The target is a DUF4296 domain-containing protein: MKLYFNKSSPAIFFTFVLFLCFNCSKEKIIEEDKLVLIYSDMLVAQDTINLSAAGLDSLRDAVLNKYDVNEQLYKTTLDYYNQDPDKWEVFFDKVIVHVGSLRKKPG

The starting antibody Fv, with VH and VL each numbered sequentially, is: VH: EVQLVESGGGLVQPGGSLRLSCAASGFLLEMYAMNWVRQAPGKGLEWVSWIHPMSGETYYADSVKGRFTISRDNAKNSLSLQMNSLRDEDTAVYYCAREALLSSTLPMDVWGQGTTVTVSS VL: DIQMTQSPSSVSASVGDRVTITCRASQGIDINVAWYQQKPGKAPKFLIYAASNLHSGVPSRFSGSGSGTDFTLTISSLQPEDFATYYCLQTYSFPRTFGGGTKVEIK

Structure prediction before any mutation:
């Protein structure tokens, strides 16, 4: 009995393994409640600080740094949300509620 | 200062093409949904197109679907409207407008001054 | 598509008059209505969101009401600077649709 089968080539198996490794890089994402805080802080900073063009370019990095989140994790999380438009809808509803609650705390 | 400034309007013949730009300052355009709205001479406001801040998902009015393309360039903090196969009825002032995150009702809170497109043979 | 039927198309009024403008949606849209003021040669100015909430800096003589299908913008005591065209906008669904406009003119 001959099992040379791998004619099923290592290339097919390597492709499958590589695909799994790409999916492994997406296992870790920012928790949604934390992402809501990050996004809301970026919005508030834009509205309350008179930022120059250079200041606006660095704003995302400054807020991400506050929450100990690197740019790669942020982009990976956005890619996860981009797979399903309903995730964005739920997310933005939470952002709106959160930003609204900040305005209703005058003292 | 939060501001939107449209440009790229002009005179074009029917069947022609034109690209409008909208420069944003004082906010990160990538964080807000954006709209194009137009107004024909002596007429009311007509919504044209919309783009999602994160996914880039788009919607168009039926009157422009297949002819117009909304896009954004986050590096330039700018919005664009590519208009192809232009018709006489596309003659209008074109506004870009920011969608507010004030409530889930998503009103357009910041508008540019508009740029005029005239389609005439 | 949701049609917004705005009435009247125009109104002649004197300074100090109470002016009422209505919009009717072709289906229920909850409170997903905004109101705009536009003067000749200018961009629309944002007045009211969520049917009844005044935008920052809008004079208190402006008020909005309604839910479902019937919405009203009221100017309690018309001022010289209020002569303009007013538009409602529904944001419940795509396509976004404006009412036909109401031109408020000096009598």

Every structure here is computed, so read each binding effect as a prediction rather than a measurement.

Q: Characterise the effect of VH Gly26Ala, Glu30Arg and Glu57Asp on binding to the target.

A: Unfavourable: predicted binding suffers, and the starting design remains the running best. VH Glu30 forms a salt bridge with target Arg60, so an arginine here probably turns attraction into repulsion. VH Gly26 only grazes the target and VH Glu57 has no stable partner, but the mutant cannot be placed reliably and no single mutation can be blamed.

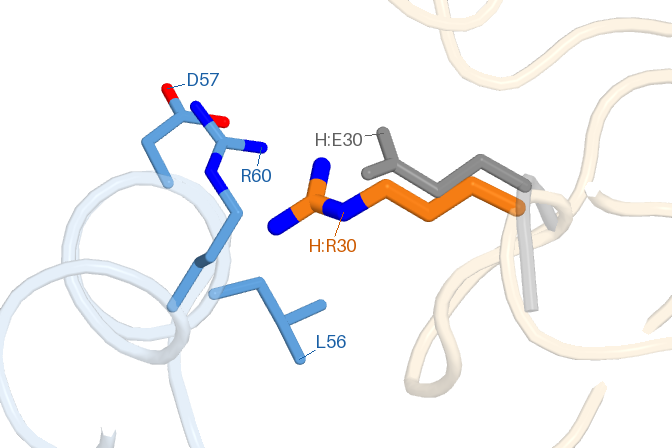
VH Glu30Arg overlaid on the earlier pose near target Leu56, Asp57 and Arg60, with the old side chain gray, the new one orange and target residues blue. Throughout, dashed lines are the polar contacts of just the one model drawn; the description keeps to bonds found in a majority of the models.

Q: Predict the outcome of VH Phe27Glu on complex formation.

A: Complex formation is predicted to be disfavoured. VH Phe27 only brushes target Gln46 and Leu56, and the mutant's pose is uncertain, so contacts explain little. The ring may support the shape of CDR-H1 in a way glutamate cannot.

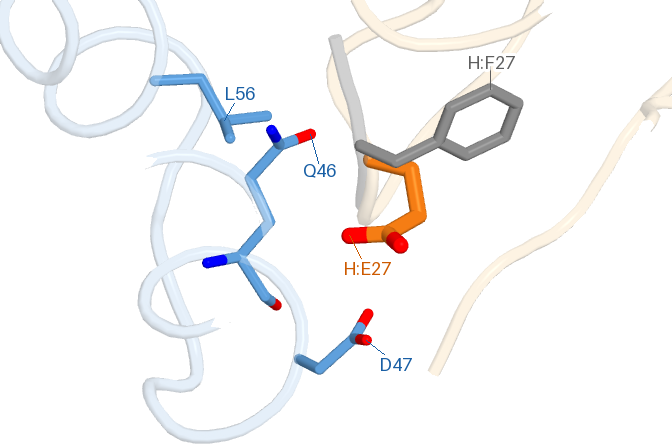
VH Phe27Glu overlaid on the earlier pose near target Gln46, Asp47 and Leu56.

Q: Identify the impact of VH Tyr32Phe, Pro53Leu and Leu102Ile on binding strength.

A: Modelled binding strength decreases. In the running best, VH Tyr32 rests against target Leu43 and VH Pro53 against target Phe92, while VH Leu102 skims target Ile96 and Arg103. Losing the tyrosine hydroxyl or the proline's rigidity could matter, but there is no dependable mutant pose to check.

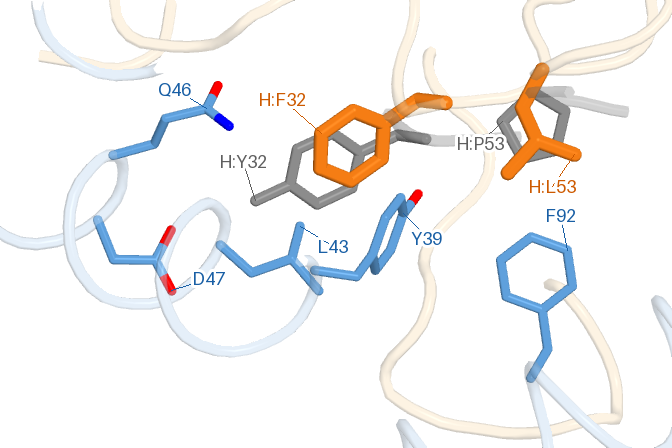
VH Tyr32Phe and Pro53Leu with target Tyr39, Leu43, Asp47 and Phe92.

Q: Tighter or looser binding after VH Tyr32Pro and Leu102Val?

A: Looser, by prediction, with no well-defined pose. Proline removes the ring that meets target Leu43 and may distort CDR-H1, while valine shortens a side chain already at the edge of contact. The starting design stays the running best.

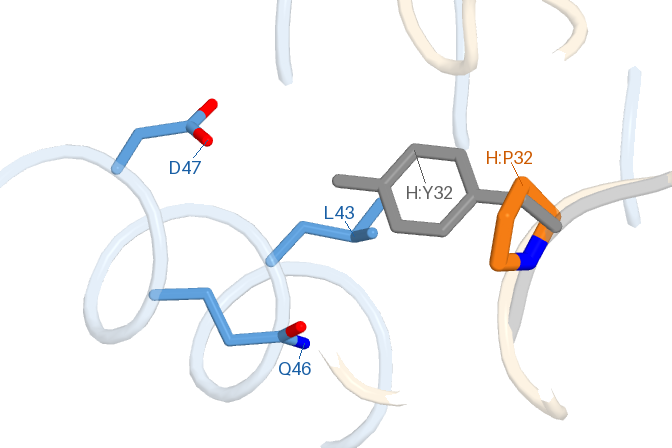
VH Tyr32Pro overlaid on the earlier pose near target Leu43, Gln46 and Asp47.

Q: Characterise the effect of VH Met54Lys and Glu57Arg on binding.

A: Strongly favourable: predicted binding improves greatly, and both mutations enter the running best. VH Arg57 forms a salt bridge with target Glu89, where glutamate had no lasting contact. VH Lys54 keeps methionine's contacts with target Trp88 and Phe92 but gives up Tyr39 and Leu78.

The pose shifts, bringing VH Ser55 against target Pro85 and into a hydrogen bond with target Glu89. The salt bridge from VH Glu30 to target Arg60 is lost, as is the backbone hydrogen bond between VH Met31 and target Tyr39. Better charge matching plausibly outweighs these losses, though neither mutation is tested alone.

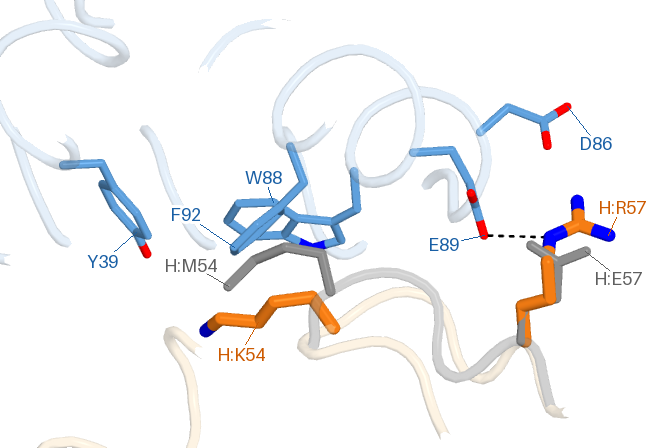
VH Met54Lys and Glu57Arg near target Trp88, Glu89 and Phe92, with the old binder overlaid on the new pose.

Q: Predict the outcome of VH Leu28Thr and Ser55Ile on complex formation.

A: Complex formation is predicted to be strongly disfavoured, and no reliable pose emerges. Threonine offers less nonpolar surface where VH Leu28 meets target Gln46 and Leu56. Isoleucine lacks the hydroxyl that suits VH Ser55 to hydrogen bonding with target Glu89. Either change could be responsible.

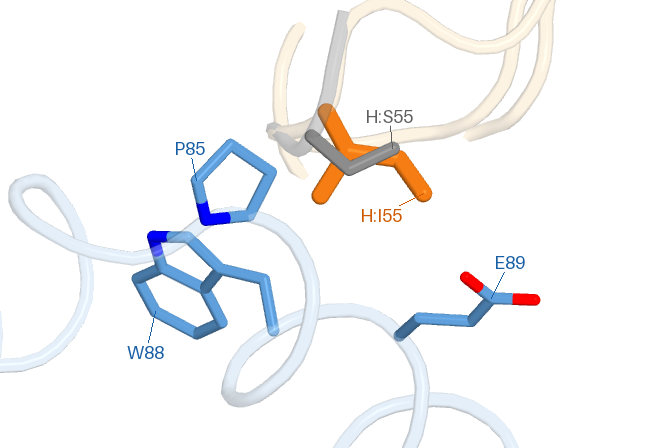
VH Ser55Ile with target Pro85, Trp88 and Glu89.

Q: Identify the impact of VH Leu28Ile, Lys54Pro and Ser104Val on binding strength.

A: Computed binding strength falls sharply. VH Ile28 keeps the backbone hydrogen bond to target Gln46 but loses target Leu56, and VH Val104 loses a faint touch on target Ile96. VH Pro54 still meets target Trp88 and Phe92, yet VH His52 leaves that tryptophan and VH Leu106 leaves target Ile96. The lost packing may outweigh a new salt bridge from VH Arg57 to target Asp86.

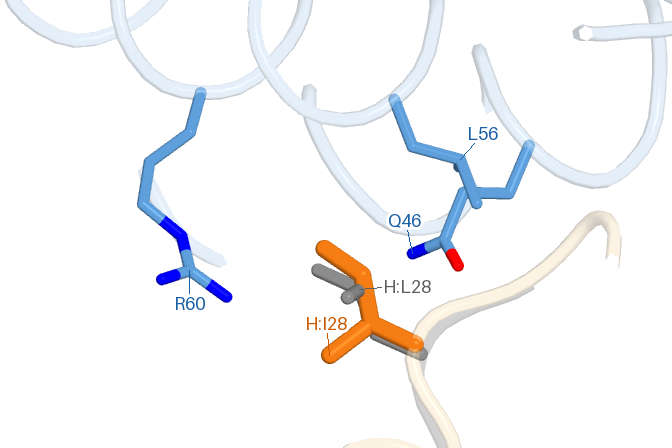
VH Leu28Ile with target Gln46, Leu56 and Arg60.

Q: Tighter or looser binding after VH His52Ile?

A: Much looser, in the prediction. Isoleucine touches the same target residues as histidine, Trp88, Glu89 and Phe92, but its neighbours adjust. VH Lys54 loses target Phe92, and VH Ser55 loses target Pro85 and its hydrogen bond to target Glu89. New backbone hydrogen bonds to target Tyr39 and Trp88 do not compensate, suggesting that histidine's flat, polar ring helps seat CDR-H2.

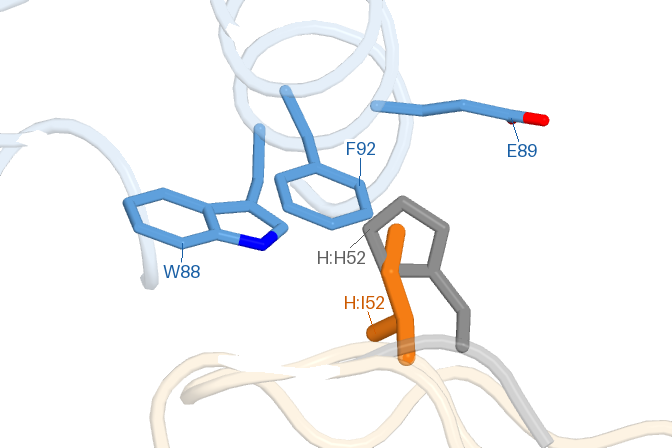
VH His52Ile with target Trp88, Glu89 and Phe92.

Q: Characterise the effect of VH Lys54Ile and Leu106Ile on binding.

A: Strongly unfavourable: predicted binding suffers badly. In the running best, VH Lys54 lies against target Trp88 and Phe92, and VH Leu106 against target Ile96. Branching near the backbone may fit either site poorly, and a positive charge is lost, but the mutant's pose is too uncertain to confirm a cause.

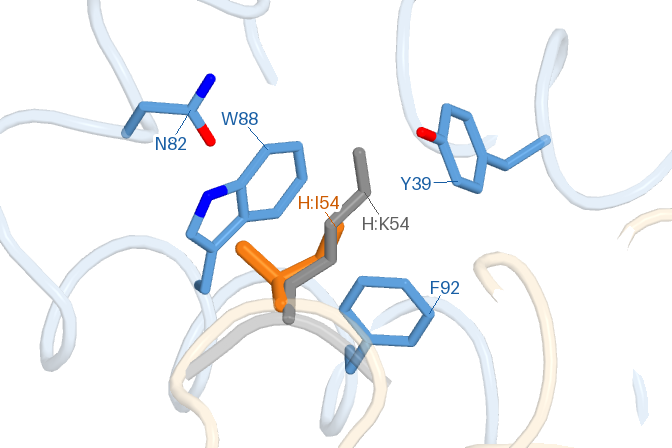
VH Lys54Ile overlaid on the earlier pose near target Tyr39, Asn82, Trp88 and Phe92.

Q: Predict the outcome of VH Leu28Tyr, Tyr32Leu and Ser55Glu on complex formation.

A: Complex formation is predicted to be heavily disfavoured, with no trustworthy pose. Glutamate replaces a hydrogen-bond partner of target Glu89 with a like charge, probably causing repulsion. Extra bulk beside target Gln46 and Leu56, and loss of the ring against target Leu43, may also contribute.

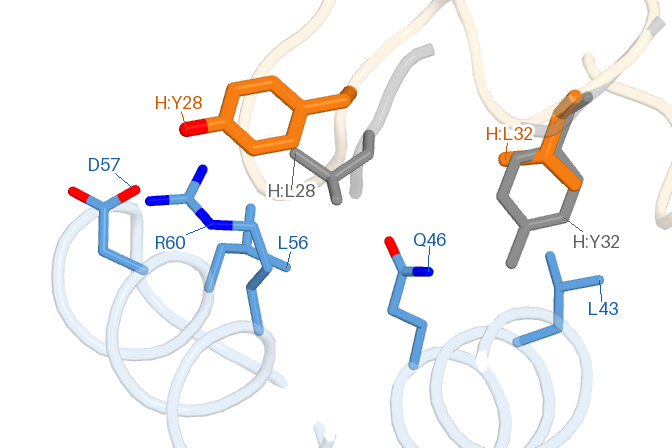
VH Leu28Tyr and Tyr32Leu overlaid on the earlier pose near target Leu43, Gln46 and Leu56.

Q: Identify the impact of VH Met31Phe, Lys54Gln and Arg57Asn on binding strength.

A: Expected binding strength drops steeply. VH Phe31 retains methionine's contacts with target Tyr39, Met42 and Leu43. However, VH Gln54 loses target Phe92, VH Asn57 loses the salt bridge to target Glu89, and CDR-H3 gives up some packing. Removing both positive charges near an acidic patch is a likely cause.

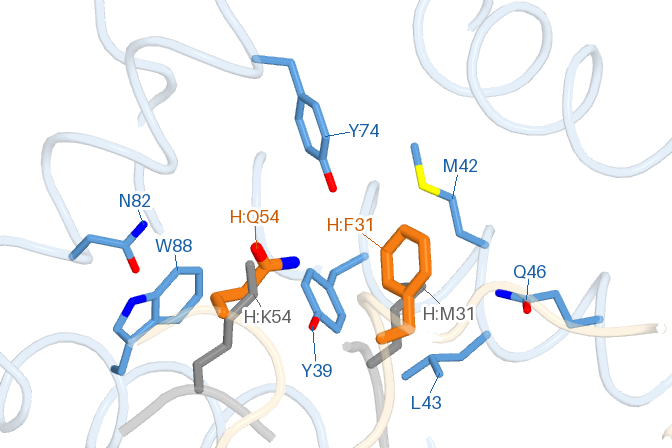
VH Met31Phe and Lys54Gln with target Tyr39, Met42, Leu43 and Trp88.

Q: Tighter or looser binding after VH Leu101Ile?

A: Tighter, as modelled, and the mutation joins VH Lys54 and Arg57 in the running best. The side chain keeps target Ile96 and trades target Leu43 for Val99. Isoleucine's shape seems to suit this hydrophobic helix face better, even though VH Leu28 stops packing against target Gln46 and VH Leu102 against target Arg103.

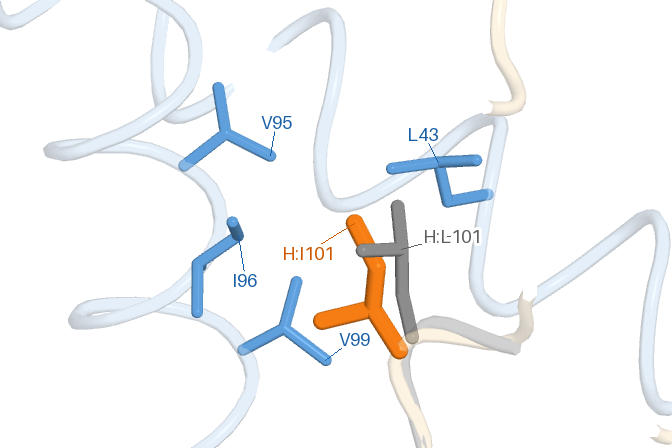
VH Leu101Ile with target Leu43, Val95, Ile96 and Val99.

Q: Characterise the effect of VH Leu29Phe, Ala100Lys and Ser103Gly on binding.

A: Favourable: predicted binding improves, and all three are carried into the running best. VH Lys100 reaches target Asp47 to form a salt bridge, where alanine had no stable contact. That aspartate loses its hydrogen bond with VH Tyr32 and its salt bridge with VH Arg98, but also escapes the nearby like charge of VH Asp109. Lysine is the most visible explanation, although VH Phe29 and Gly103, neither in lasting contact with the target, could help through loop shape.

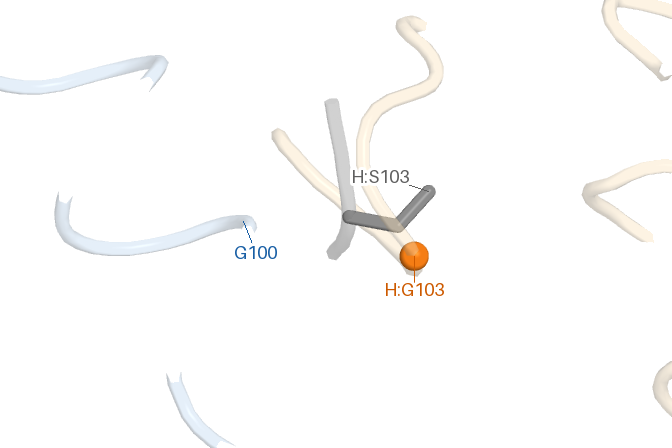
VH Ser103Gly with target Gly100.

Q: Predict the outcome of VH His52Phe on complex formation.

A: Complex formation is predicted to be strongly disfavoured. Phenylalanine keeps target Trp88, Glu89 and Phe92 and adds Tyr4, but the pose moves. Although VH Arg57 gains a salt bridge to target Asp86, VH Lys54 loses target Phe92 and VH Ser55 loses its hydrogen bond to target Glu89. The same two losses follow VH His52Ile, suggesting that nonpolar bulk cannot stand in for histidine.

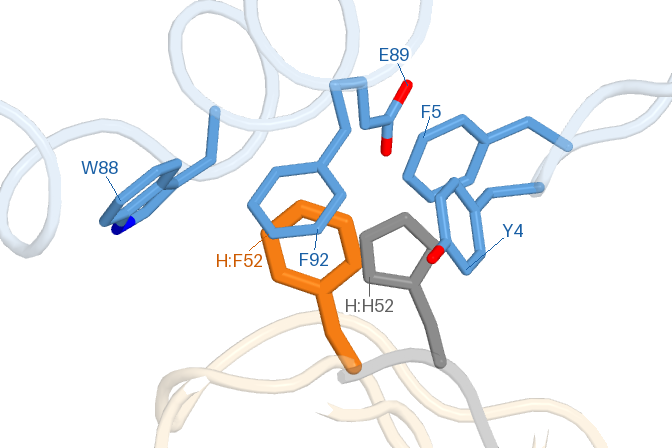
VH His52Phe with target Tyr4, Trp88, Glu89 and Phe92.

Q: Identify the impact of VH Lys54Gln and Ser104Pro on binding strength.

A: Predicted binding strength decreases greatly. VH Gln54 keeps target Trp88 and Phe92 and adds a hydrogen bond to target Tyr39, while VH Pro104 loses only a glancing contact with target Gly100. The contacts do not explain the drop; the lost charge or a stiffened CDR-H3 might.

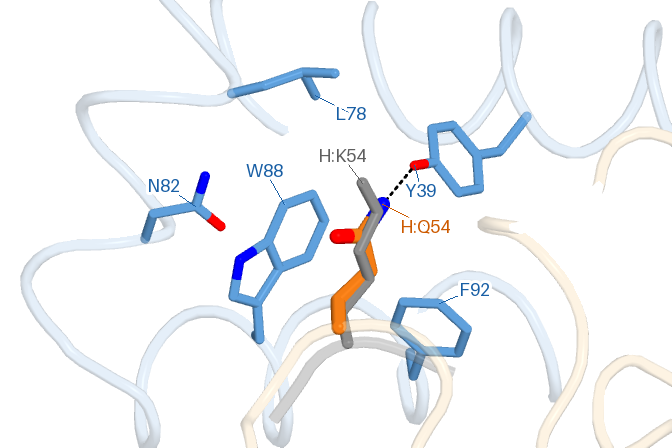
VH Lys54Gln with target Tyr39, Trp88 and Phe92.

The best design overall, predicted to bind far better than the start, carries VH Leu29Phe, Met54Lys, Glu57Arg, Ala100Lys, Leu101Ile and Ser103Gly, with VL unchanged: VH: EVQLVESGGGLVQPGGSLRLSCAASGFLFEMYAMNWVRQAPGKGLEWVSWIHPKSGRTYYADSVKGRFTISRDNAKNSLSLQMNSLRDEDTAVYYCAREKILGSTLPMDVWGQGTTVTVSS VL: DIQMTQSPSSVSASVGDRVTITCRASQGIDINVAWYQQKPGKAPKFLIYAASNLHSGVPSRFSGSGSGTDFTLTISSLQPEDFATYYCLQTYSFPRTFGGGTKVEIK

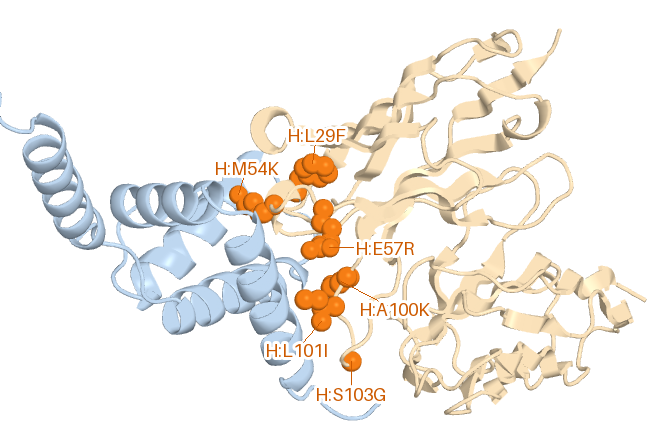
The final complex, with the target pale blue, the binder pale orange and side chains that differ from the start as orange spheres.

The predictions favour a VH-led interface that covers the target's hydrophobic helix faces and pairs its acidic residues with positive charges. VH Arg57 pairs with target Glu89 and VH Lys100 with target Asp47, though each arrives alongside other mutations. Around target Trp88, Glu89 and Phe92, the preferred CDR-H2 has histidine's polar ring at 52, proline at 53, a long, positive lysine at 54 and a small hydrogen-bonding serine at 55.

Nonpolar packing comes from VH Leu28 on target Leu56, VH Met31 and Tyr32 around target Leu43, and VH Ile101 and Leu106 on target Ile96. Single mutations most directly support histidine at VH 52, isoleucine over leucine at VH 101, and phenylalanine over glutamate at VH 27. Combined mutations argue more tentatively against neutralising CDR-H2's positive charges, putting bulk or negative charge at VH 55, and introducing new prolines into the binding loops.